User: My target is an ABC transporter substrate-binding protein from Burkholderiales.

Target sequence: MKHMLLMALASLSVAATPAMAEAYPDKQVRIIVGYPPGGASDIVARLVAKDLEEMNKQAFVVENKPGVGGMLSLSTVTRSPADGYVLGLGVSGTLVTGPHLQKNQLYAPKTDFAPVSMIAKVPMVLLAGPGLTQNSVKDLIAQAKAKPGDMTFASGAQAFELALQLLNHSADVQITSASYKGGAAASIDVIAGRVPIMIDSIGAQLSNIKDGKLRPLAVLDSERSPVLPEVPTMQEAGVTDYDAVGWIALLAPKGTPSDVVAKLNKQINQIVERPEFKDKLMSLGFQPEGSTPEGLQRTINVDYDKWGEVVRNSGMAAN

Starting minibinder: MNYDDDFFDKLLEGFPEEVKEVYKEVLRDMRDKGDPNFKAKVSYHKDGHLIDFEELGVPSYLPRR

What is the site like?

Expert: Binder helix 2 lies against the target's hydrophobic Ile43, Leu47 and Leu284, with salt bridges around the edge. Helix 3 covers the target loop at Pro37 and Gly38, and a long binder loop follows. All structures and outcomes here are predictions from models, untested by experiment.

User: What does Y23W+M30D+K41V do?

Expert: It is expected to reduce affinity sharply. In the parent, meaning the best design so far, Tyr23 rests on target Ile43 and Leu284, Met30 lies against target Arg46, and Lys41 pairs with target Asp42. The variant cannot be placed reliably, so the responsible change is unclear.

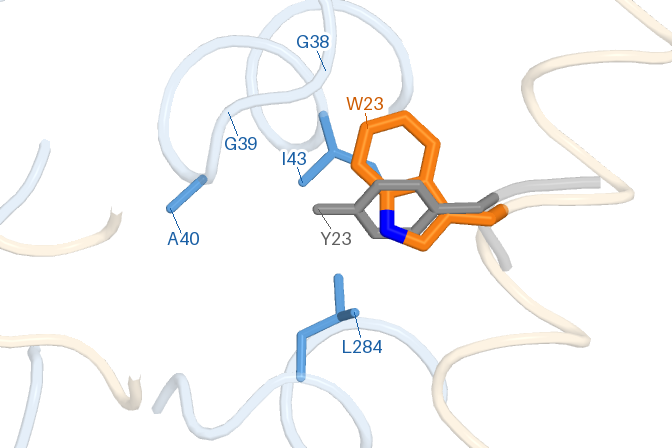
Y23W, with the old side chain gray, the new one orange, and target residues including Ile43 and Leu284 blue. In every panel, a dashed line is a polar contact in that particular model; the text follows the consensus of the predictions, so the two can differ.

User: And V26N+P59A+L62E?

Expert: The calculation disfavors it. Binder Val26 sits against target Ile43, Arg46 and Leu47, while Pro59 and Leu62 have no consistent partners. Polar asparagine may suit that largely greasy patch poorly, though no dependable pose emerges to confirm this.

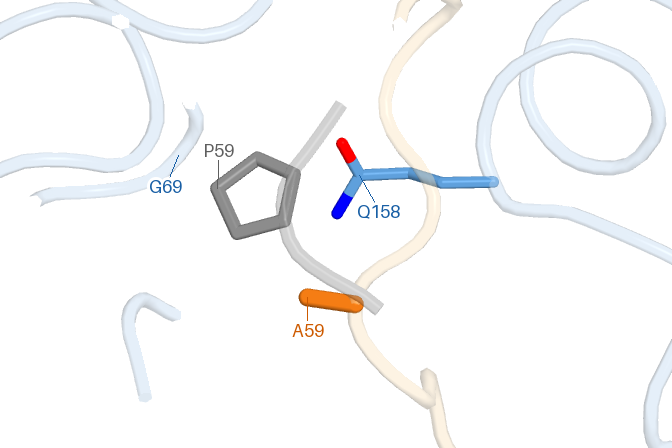
P59A, with target Gly69 and Gln158.

User: What about K33R+L56D+V58L?

Expert: This variant is expected to be a stronger binder and becomes the parent. Arg33 preserves the salt bridge to target Glu53. Where Leu56 only grazed the surface, Asp56 hydrogen-bonds to the target backbone at Gln158 and Ala159. Leu58 reaches target Ser41, Val122 and Ile248, whereas the shorter valine had no stable contact. Better anchoring of the loop plausibly explains the gain.

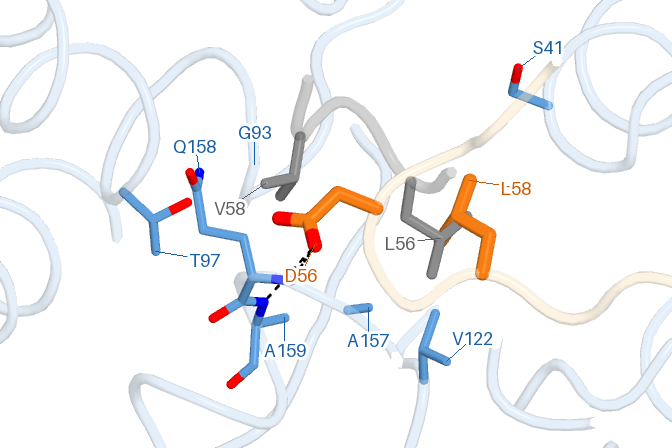
L56D and V58L, with target Ser41, Val122, Gln158 and Ala159.

User: How does E55L+D56F+G57L fare?

Expert: It is computed to be highly unfavorable. Binder Glu55 hydrogen-bonds to target Ala40 and Ser41, but leucine merely touches target Gly38. Phe56 abandons aspartate's partners for target Pro36 and a backbone bond to Gly39, while position 57 stays marginal. The binder shifts and its Lys41 loses its salt bridge, suggesting that the acidic pair helps hold the pose.

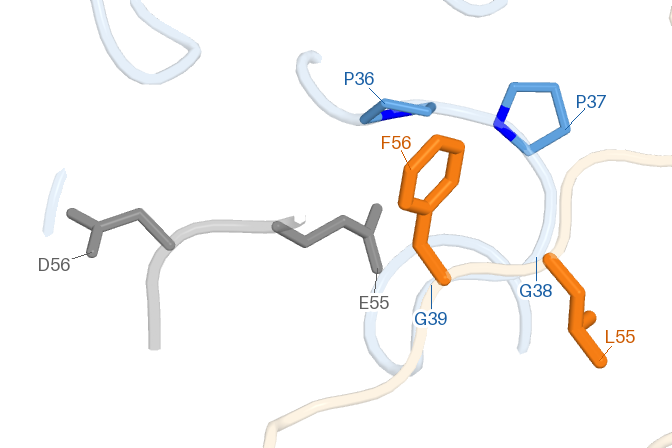
D56F and E55L near target Pro36 to Gly39, with the old binder laid onto the new pose.

User: And V22A+E25M+D29Q?

Expert: A much weaker binder is expected. In the parent, Val22 contacts target Lys280 and Leu284, Glu25 pairs with that lysine, and Asp29 meets target Lys50. The new pose is uncertain, but shrinking valine and removing two acids beside lysines could cost both packing and electrostatic attraction.

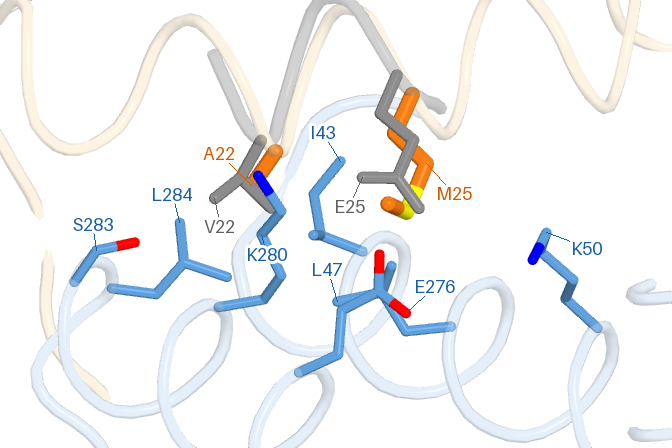
E25M and V22A, with target Lys50, Lys280 and Leu284.

User: What happens with E25Q+F53L+G57A?

Expert: The calculation strongly disfavors it. Gln25 keeps only a hydrogen bond to target Lys280 in place of the salt bridge, and Leu53 loses the phenyl ring's packing against target Tyr35 and Pro36. Ala57, like glycine, hardly engages. Either loss could matter.

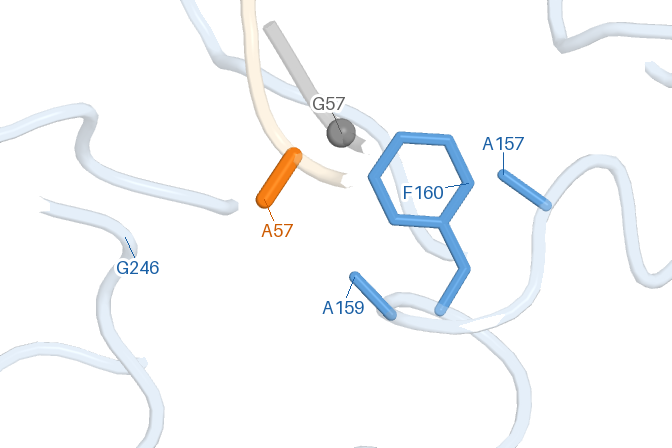
G57A, with target Ala157, Ala159 and Phe160.

User: And V26T+Y44F+E54D?

Expert: It is expected to reduce affinity. Thr26 retains target Ile43 and Leu47 but loses Arg46, and Phe44 retains target Gly38 but loses Pro37. Position 54 stays peripheral. Binder Glu55 also gives up a hydrogen bond, and new contacts from binder Asp52 apparently fail to compensate.

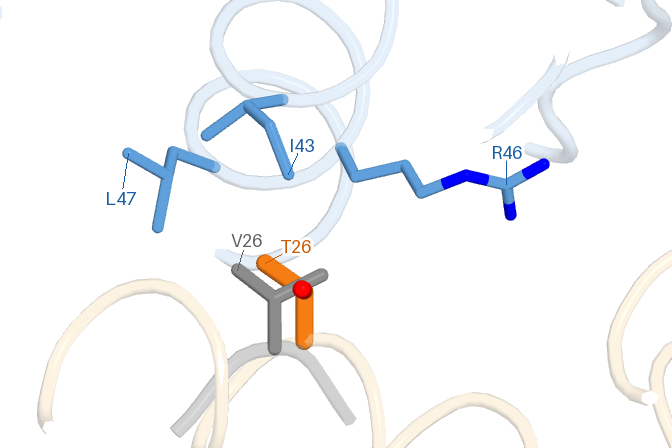
V26T, with target Ile43, Arg46 and Leu47.

User: What about R33Y+A40L+R64N?

Expert: This is computed to be very unfavorable. Tyrosine cannot reproduce Arg33's salt bridge to target Glu53. The parent's Ala40 skims target Pro37, and its Arg64 lies on target Ala184 and Ala185. Without a trustworthy pose, the lost charge pair is only one possible cause.

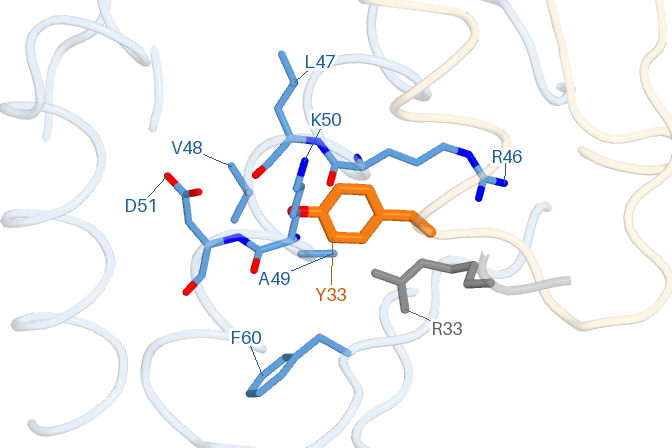
R33Y near target Arg46 and Lys50, with the variant laid onto the parent's pose.

User: How about E54S+D56N+Y61H?

Expert: It is expected to be a weaker binder. Asn56 touches target Gly93 but lacks aspartate's backbone hydrogen bonds. Position 54 remains loosely engaged, and His61 keeps tyrosine's bond to the backbone of target Leu284. That points tentatively to position 56, where a carboxylate may be the better acceptor.

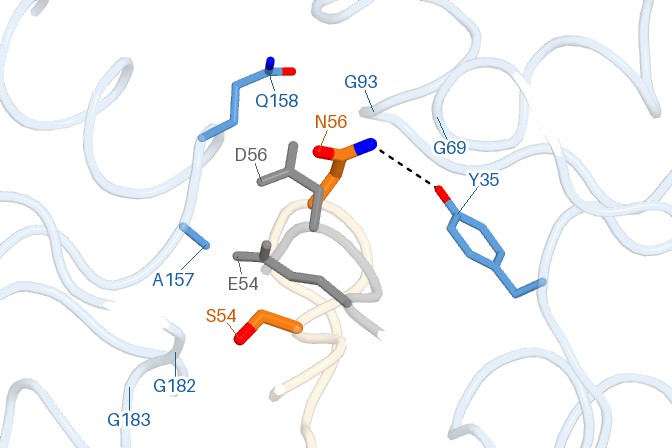
D56N and E54S, with target Gly93, Ala157 and Gln158.

User: And M30R+E55D+R64H?

Expert: Affinity is expected to fall substantially. Arg30 still touches target Arg46, now bringing like charges together. Asp55, one carbon shorter than glutamate, loses the bonds to target Ala40 and Ser41, and His64 leaves target Ala184 and Ala185. The pose moves as well, breaking binder Lys41's salt bridge.

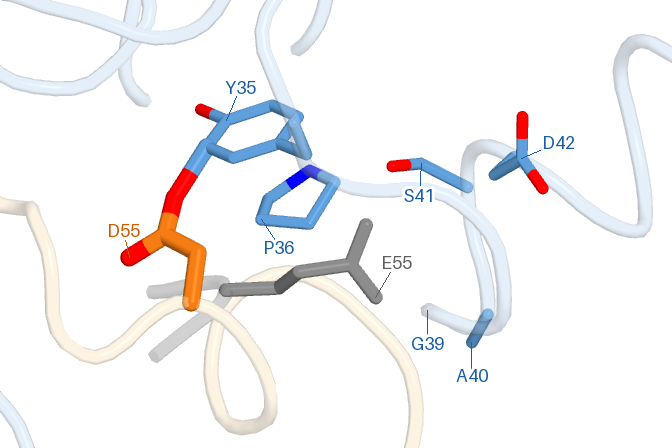
E55D, with target Tyr35, Ala40 and Ser41.

User: What does N37G+Y44V+E55D do?

Expert: It is disfavored by the calculation. Position 37 makes little contact either way, but the small Val44 loses target Pro37 and Gly38. Asp55 again leaves target Ala40 and Ser41, bonding instead to the Gln158 backbone. Glutamate's reach seems useful, although neither variant isolates E55D.

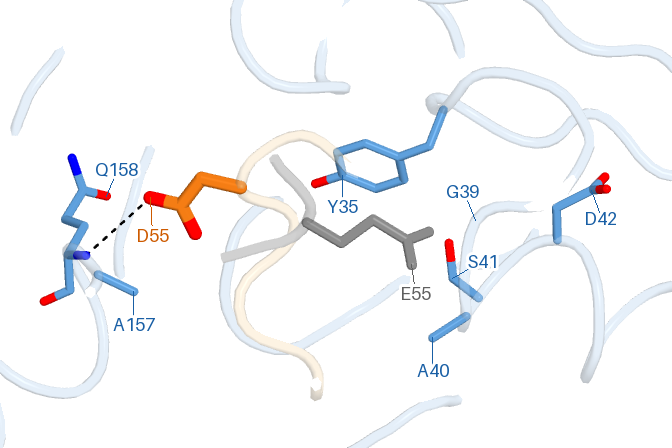
E55D, with target Ala40, Ser41 and Gln158.

User: And R33Y+F53L+E54R?

Expert: This variant is expected to be a far weaker binder. It removes the arginine paired with target Glu53 and the ring against target Tyr35 and Pro36, and reverses a peripheral charge. No reliable arrangement is predicted. R33Y and F53L each recur in a disfavored variant, but always alongside other changes.

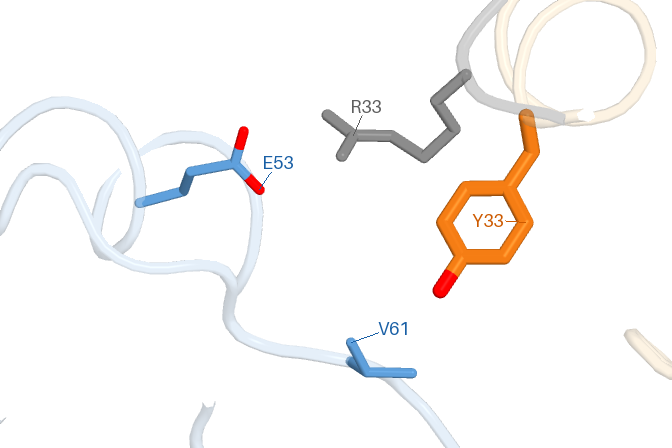
R33Y near target Glu53 and Val61, with the variant laid onto the parent's pose.

User: What about E18N+K41F+S60V?

Expert: It is expected to enhance affinity and becomes the parent. Phe41 gives up lysine's salt bridge to target Asp42, keeps Pro37 and Gly38, and adds Ile43. Nearby, binder Ala40 settles onto target Pro37, and binder His45 bonds to the target's Gly38 backbone. Asn18 still contacts target Ser283, and Val60 just brushes target Ala204. An aromatic ring may fill this nonpolar spot better than lysine or the valine tried earlier, though its contribution is not isolated.

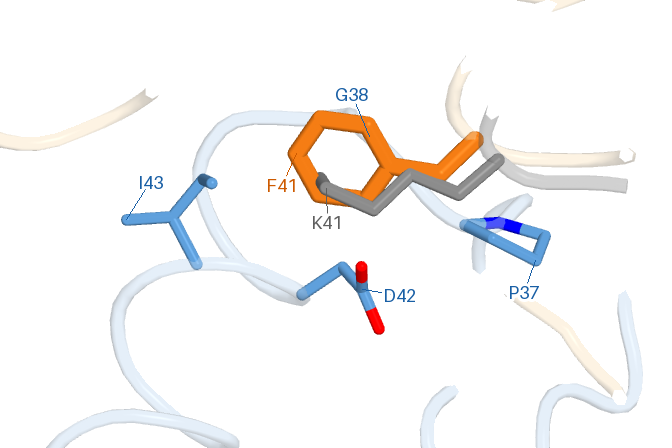
K41F, with target Pro37, Gly38, Asp42 and Ile43.

User: And M30T+N37E+G48P?

Expert: This is computed to be favorable and is carried forward. Thr30 has less contact with target Arg46 than methionine did, Glu37 rests on target Pro37 as asparagine did, and position 48 stays off the interface. Binder Glu54 gains target Ala157, while binder Asp56 trades target Ala159 for Val91. These contacts do not clearly explain the improvement.

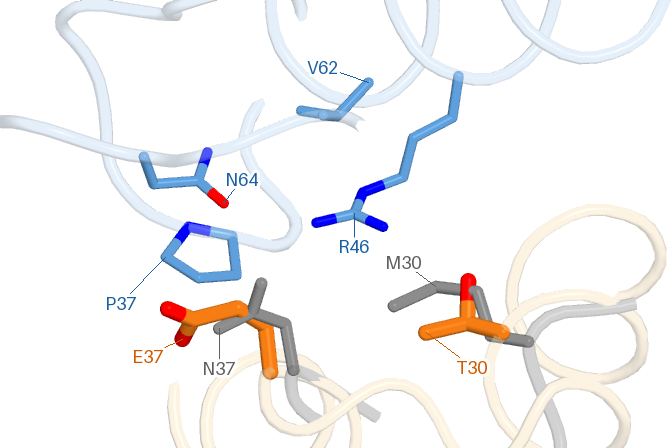
N37E and M30T, with target Pro37, Arg46 and Asn64.

User: Which design is best overall?

Expert: The one combining K33R+L56D+V58L, E18N+K41F+S60V and M30T+N37E+G48P, which is expected to be a much stronger binder than the start.

Final sequence: MNYDDDFFDKLLEGFPENVKEVYKEVLRDTRDRGDPEFKAFVSYHKDPHLIDFEEDGLPVYLPRR

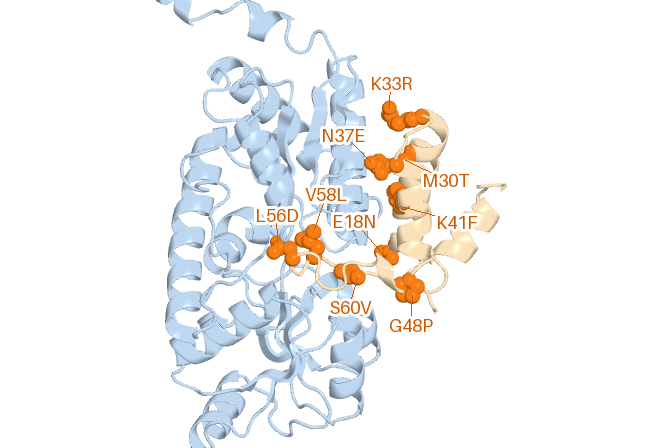
The final complex, with the target pale blue, the binder pale orange, and side chains that differ from the start as orange spheres.

User: What does this target want from a binder?

Expert: On binder helix 2, the predictions favor hydrophobic side chains at 22, 23 and 26 over target Ile43, Leu47 and Leu284. Complementary charges surround them, with binder Glu25, Arg33 and Asp35 facing target Lys280, Glu53 and Arg46, respectively. On helix 3, they favor aromatics at 41 and 44 against the target's proline- and glycine-rich loop. In the binder's own loop, they favor Phe53 for packing, Glu55 and Asp56 for hydrogen bonds to the target backbone, and leucine at 58 to reach target Val122 and Ile248.

Since the changes came in groups, each preference is an inference. The calculations argue against making position 26 polar, removing the charges at 25 or 33, placing arginine at 30 beside target Arg46, losing the rings at 44 or 53, shortening Glu55, or neutralizing the acids at 55 and 56.